# A nanobody against an exosome protein from Methanosarcinales

Target, a Methanosarcinales exosome protein: MFHYIHLRTSAQATEDPEKVRSALKLLLPPPGRLAKKDSITVHETITTGYHANPIIVMEAELKQNKDCQYLVDRIREHLGPAGISQLAAELENRVDDDCNLYIRFNKQEAYLGKLMTTTKSDSILIRIKIKAYPARPKNTIQIARSLLGVGE

Starting nanobody, numbered sequentially along its chain: DVQLVESGGGLVQPGGSLRLSCAASGRIFSNFDIGWFRQAPGKEREFVVAIGVDGSTYDAVSLEGRFTISRDNAKNTVYLQINSLRPEDTAVYYCASGFFAGDDEHFLPEFMDYWGQGTLVTVSS

Modelled complex:
């Protein structure tokens, strides 16, 4: 049901990078639960701007169905039925024309072990590329509802 | 693919003003940070200004506040107001969406996921 899942976040100059790494890892399978050895690599890019302190952009891509399912199961566990129902009500605004589902999580709450959705730019961005046939928003939304366990 | 469509480019005189629009297709707008970049002939693409999903704004220090960005979520549109136009502002202006990576304007083209086709601004000398 997944093509892939992409995660992106950053450690801004005022943040502890290890806390941001811990927040990102809340969504990832631990090493003993990976679909394949090294199936997930967290890529870090250090950026420096015209006047800026270093910023670390952290990205991961999950291509194995088992790893993608783990992430979705983690989201369902942390949000619970009420949180999933609320997320499902927003799917019209979270699914694009290219079969992507977008969710942002609060970085600080994730560091503390809690997934909470956010509308802030300073977030963990999750992009789920859904296999939909035909590849249309209405079909993608139906599959997204199924993945999230809406009504379960 | 997600579509970003720029409009409002044209020929203006030095000292004039121009307003560019970036219309986002459908469902993308509320999930992305949106920024403006420009590319003059023979130059690298450079960051101009951006607005986050939460309405926070970021601008390139070298532009000294001549560029103002705003966001209309009801219309899925971002606006770029350019004031006090100078001949060196002549460029193709691109709207882009993606993930912003800092407190202070470290917006790099390689972290933008989607790009518009651009709109030409010409400032006559």

All structures and effects on binding described here are computed predictions, not measurements.

## The loops facing target Asn93, Arg104 and His51

Step 1 combines N31E in CDR1 with A101S in CDR3. Relative to the starting design, N31E/A101S weakens the predicted association. Originally, binder Asn31 hydrogen-bonds to the backbone of target Asn93, and binder Ala101 grazes target Ser10. The variant cannot be placed reliably on the target, so its contacts offer no explanation. Both substitutions are dropped.

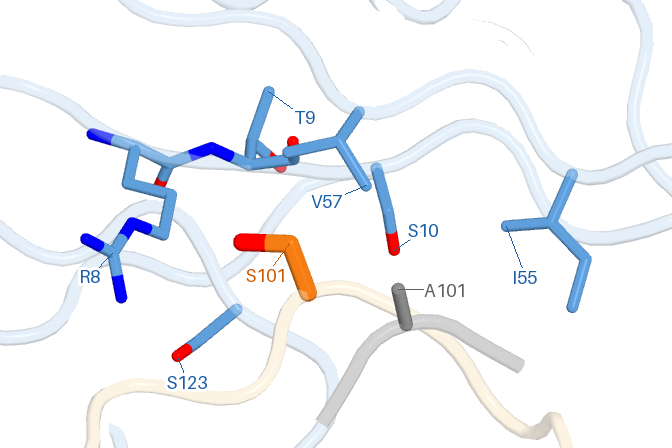
A101S laid onto the earlier pose near target Ser10 and Val57, with the old side chain gray, the new one orange and target residues blue. Only one of the repeated predictions is pictured each time, with dashes for its possible hydrogen bonds; only those that persist from model to model count as bonds in the text.

Step 2, N31I, is expected to strengthen the complex. The hydrogen bond to target Asn93 gives way to packing against target Asn93, Arg94 and Tyr102, while the Ile31 backbone hydrogen-bonds to target Arg104. Although these neighbors are polar, their aromatic ring and methylene groups plausibly form a good seat for a nonpolar side chain. This variant becomes the running best.

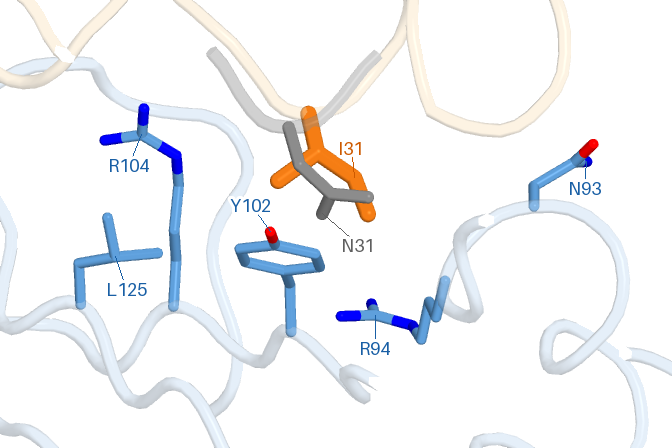
N31I among target Asn93, Arg94, Tyr102 and Arg104.

In step 3, S30N/V53L seems to enhance predicted affinity greatly. In CDR1, Asn30 rests against target Asn93, which Ser30 only brushed. In CDR2, Leu53 trades valine's faint contact with target Thr119 and Ser121 for packing against target Arg104. Longer reach may help at either position, but their contributions cannot be separated. Both are carried forward, although binder His106 leaves target Gly49 and Ile55.

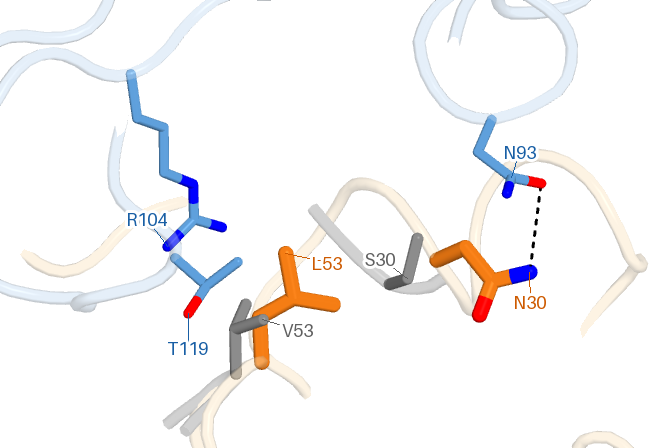
S30N/V53L with target Asn93, Arg104 and Thr119.

Step 4 gives the F32T/E105D variant, whose modeled bond with the target is stronger than in the running best. In CDR1, Phe32 lay against target Tyr102, whereas Thr32 just reaches target Arg104. In CDR3, the shorter Asp105 loses glutamate's hydrogen bond to target His51 and only skims it and Tyr50. The benefit may be indirect, since binder Asp104 now hydrogen-bonds to target Gln12 through backbone and side chain. Both substitutions are kept.

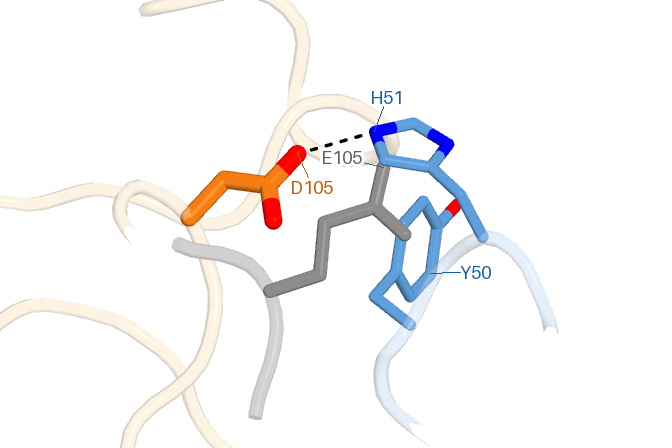
E105D beside target Tyr50 and His51.

## CDR3 and the neighboring CDR2

When S56K/H106G is modeled in step 5, the complex is essentially unaffected. Neither serine nor lysine at CDR2 position 56 makes lasting contact, and in CDR3 an unengaged histidine becomes a glycine that grazes target Ile55. New packing against target Tyr50 and His51 may offset the loss of binder Asp104's hydrogen bonds to target Gln12. The running best stays as it is.

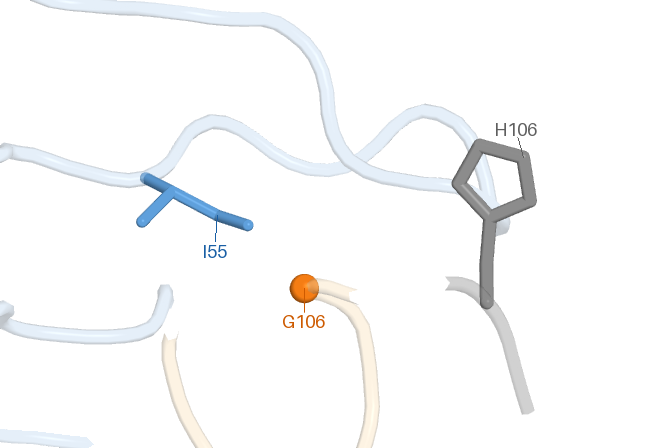
H106G near target Ile55, with the old binder laid onto the new pose.

Relative to the running best, L53H/F111P in step 6 sharply weakens the predicted association. In CDR2, His53 retains leucine's contact with target Arg104, adding packing against target Thr119 and a backbone hydrogen bond to target Ser121. In CDR3, Pro111 has a backbone hydrogen bond to target Arg8 but lacks phenylalanine's packing against target Arg8 and Val57. Binder Phe99 also comes away from target Arg104. Losing the phenyl ring or constraining the loop could be costly, though histidine may share responsibility. Neither is kept.

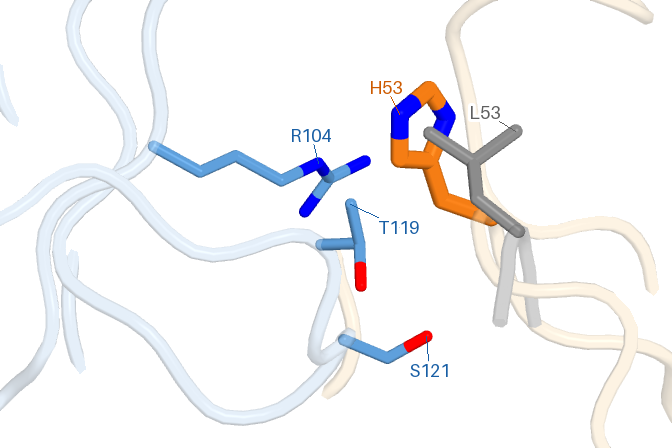
L53H with target Arg104, Thr119 and Ser121.

In step 7, the CDR3 pair G102M/D104S seems to diminish predicted affinity severely. Binder Gly102 lightly touched target Ser10, Gln12 and Ile55, and methionine now presses against Ile55. Binder Ser104 merely brushes that same residue, giving up aspartate's hydrogen bonds to target Gln12. Those bonds also vanished in step 5 without evident cost, so bulk or reduced flexibility at binder position 102 may contribute. The pair is discarded.

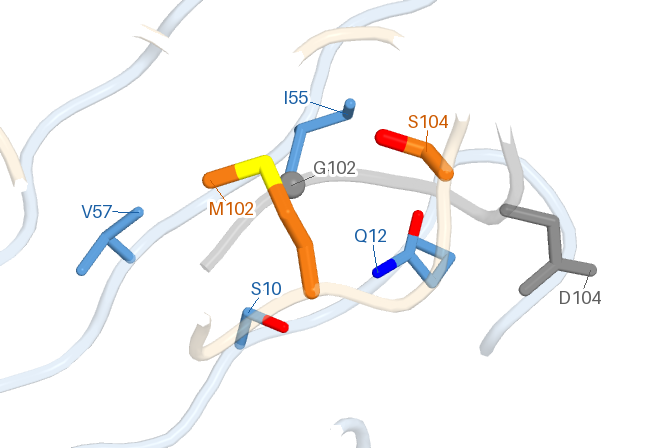
G102M/D104S near target Ser10, Gln12 and Ile55.

Step 8, F100W/A101V in CDR3, is expected to weaken the complex. Binder Phe100 nestled against target Gln12, Ser121 and Asp122, but the larger tryptophan keeps only a slight touch on Ser121. Binder Val101 engages more than alanine did, lying along target Arg8, Thr9 and Ser10 with a backbone hydrogen bond to Ser10. Meanwhile, binder Asp103 approaches target Asp122. Poorer aromatic fit and repulsion between these carboxylates could outweigh the gains, and the variant is set aside.

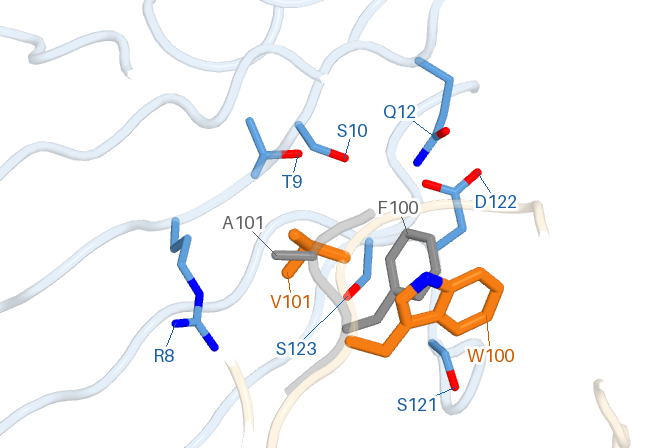
F100W/A101V with target Arg8, Ser10, Gln12, Ser121 and Asp122.

In step 9, H106G alone seems to leave predicted affinity intact. The histidine had no stable partner, and glycine only skims target Tyr50. Binder Asp104 loses a hydrogen bond to target Gln12, while binder Glu110 gains one to target Thr47, and packing appears at target Tyr50 and His51. This CDR3 side chain appears dispensable, but the substitution is not adopted.

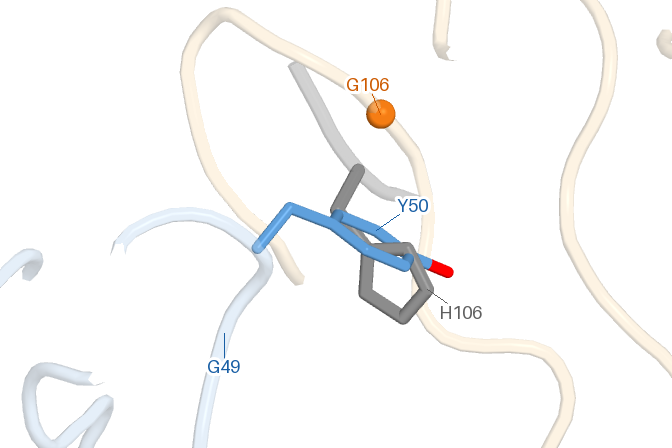
H106G beside target Gly49 and Tyr50.

## CDR1 and the surface around target Tyr102

In the I31T/A101L variant of step 10, the computed bond with the target is much weaker than in the running best. By now binder Ile31 spans target Asn93 through Asp96 as well as Tyr102. The smaller, more polar threonine retains only Arg94 and Tyr102 and loses the backbone hydrogen bond to target Arg104. In CDR3, Leu101 replaces alanine's glancing contacts with packing against target Val57 and backbone hydrogen bonds to target Ser10 and Gln12. The loss at position 31 is a plausible cause, though not isolated. Both substitutions are dropped.

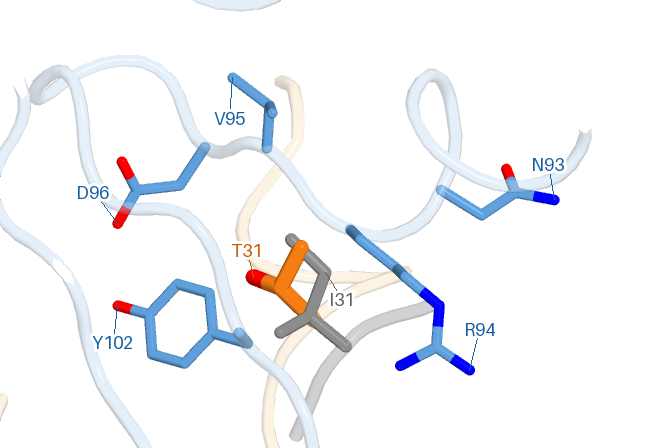
I31T with target Asn93 through Asp96 and Tyr102.

When I31F/L108G is modeled in step 11, the complex is strongly destabilized. Binder Phe31 lies against target Arg94, Tyr102 and Arg104 and preserves the backbone hydrogen bond, but misses target Asn93, Val95 and Asp96. The binder shifts, bringing its Ile28 onto part of that patch. In CDR3, Leu108 brushed target Thr47 and Val57, whereas glycine brushes target Tyr50. A flat ring may fit poorly where isoleucine sat, and glycine may loosen CDR3. The running best is retained.

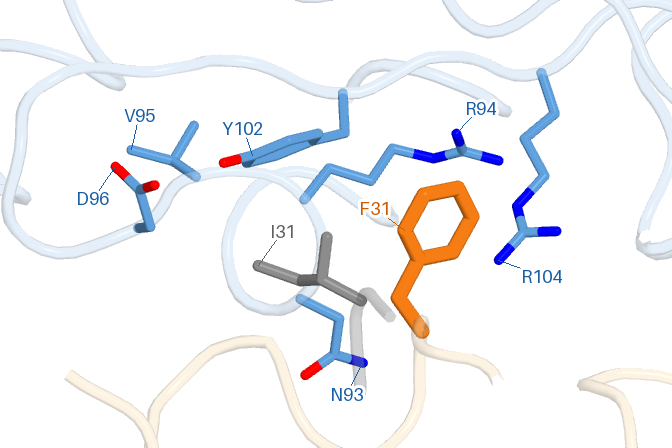
I31F with target Asn93 through Asp96, Tyr102 and Arg104.

Relative to the running best, I31L/F100T in step 12 greatly weakens the predicted association. Binder Leu31 meets target Arg94, Asp96 and Tyr102, but loses Asn93, Val95 and the backbone hydrogen bond to target Arg104. In CDR3, Thr100 scarcely reaches target Ser121, leaving the rest of phenylalanine's patch, and the pose again shifts. Since leucine and isoleucine are isomers, branching may matter at position 31, although removing the Phe100 ring could equally explain the result. Neither substitution is kept.

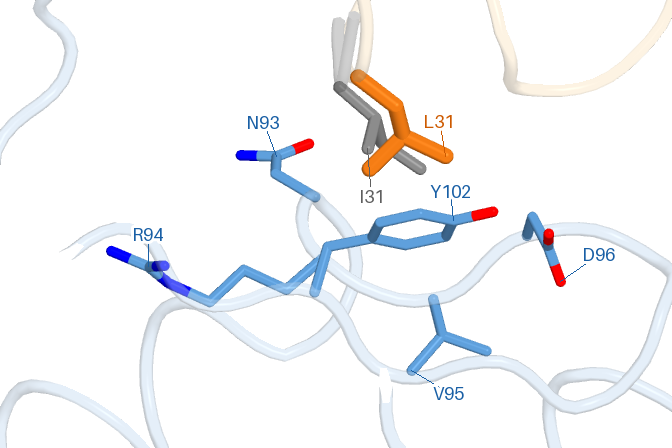
I31L beside target Asn93 through Asp96 and Tyr102.

Step 13, I31N/T32F, restores two starting CDR1 residues and is expected to weaken the complex considerably. Binder Asn31 recovers its hydrogen bond to the backbone of target Asn93 but packs only against target Arg94. Binder Phe32 returns to target Tyr102, replacing threonine's light touch on target Arg104, and binder Phe99 loses that tyrosine, suggesting that the two phenylalanines compete. The outcome agrees with steps 2 and 4, and the reversal is rejected.

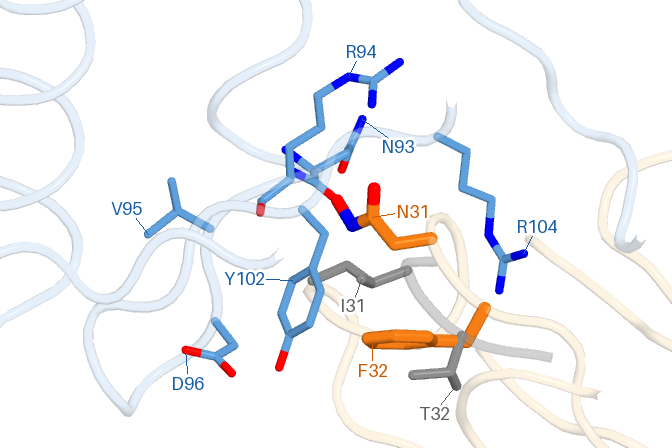
I31N/T32F with target Asn93, Arg94, Tyr102 and Arg104.

In step 14, D33Y in CDR1 seems to diminish predicted affinity. Binder Asp33 formed a salt bridge with target Arg104 and a hydrogen bond to target Ser121. Tyrosine packs against target Arg104, Lys120 and Ser121 and hydrogen-bonds to the target backbone from Thr119 to Ser121, but carries no charge. Binder Leu53, Asp54 and Tyr58 also lose their packing. A compact carboxylate probably suits this site because it pairs with the arginine while leaving room for CDR2. Asp33 stays.

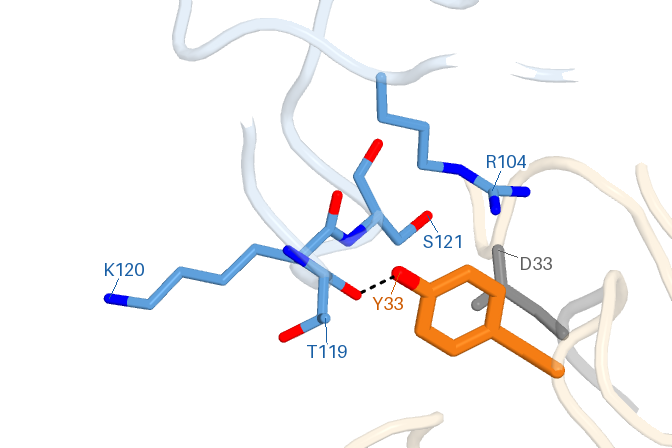
D33Y with target Arg104, Thr119, Lys120 and Ser121.

In the N30S/S56K variant of step 15, the modeled bond with the target is far weaker than in the running best. At CDR1 position 30, asparagine and serine both only graze target Asn93 in this comparison, and CDR2 position 56 remains unengaged. Binder Asp33 loses its packing against target Ser121, but the contacts do not explain so large a decline. S56K was tolerated alongside H106G in step 5, which points tentatively to N30S. Neither is adopted.

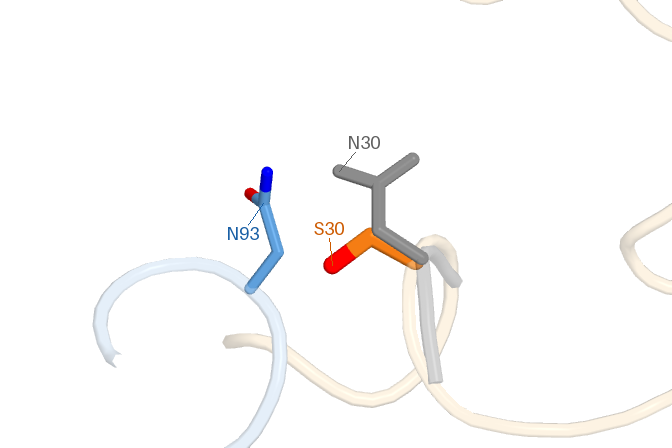
N30S beside target Asn93.

## The interface as a whole

The overall best is the design from step 4, S30N/N31I/F32T/V53L/E105D. It is predicted to bind far better than the starting nanobody, and its interface is modeled with confidence.

Final sequence: DVQLVESGGGLVQPGGSLRLSCAASGRIFNITDIGWFRQAPGKEREFVVAIGLDGSTYDAVSLEGRFTISRDNAKNTVYLQINSLRPEDTAVYYCASGFFAGDDDHFLPEFMDYWGQGTLVTVSS

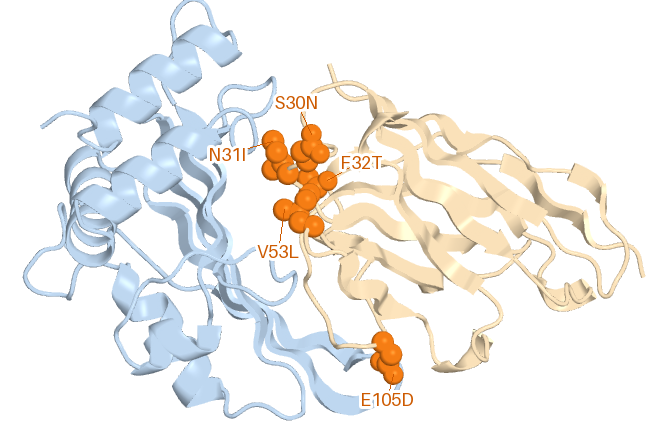
The final complex, with the target pale blue, the binder pale orange and side chains that differ from the start as orange spheres.

The predictions favor a binder that surrounds target Arg104 and covers the adjoining surface. The clearest preferences, each isolated by a single substitution, are isoleucine at binder position 31, against target Asn93 through Asp96 and Tyr102, and a small acidic side chain at position 33, paired with target Arg104. Binder Asn30 with Leu53, and Thr32 with Asp105, are supported as pairs.

In CDR3, the predictions favor keeping Phe100 against target Gln12, Ser121 and Asp122, Phe111 against target Arg8 and Val57, small residues at positions 101 and 102, and Asp104 facing target Gln12, although this evidence also comes from paired substitutions. Binder Arg27, salt-bridged to target Glu92, and binder Phe99, against target Tyr102, Arg104 and Leu125, contribute contacts but are never varied. Binder position 106 tolerates glycine.

The predictions argue against treating nonpolar residues as interchangeable at position 31, replacing the charge at position 33 with aromatic bulk, or bringing a binder carboxylate close to target Asp122. They favor new contacts that leave the packing of neighboring loops largely in place.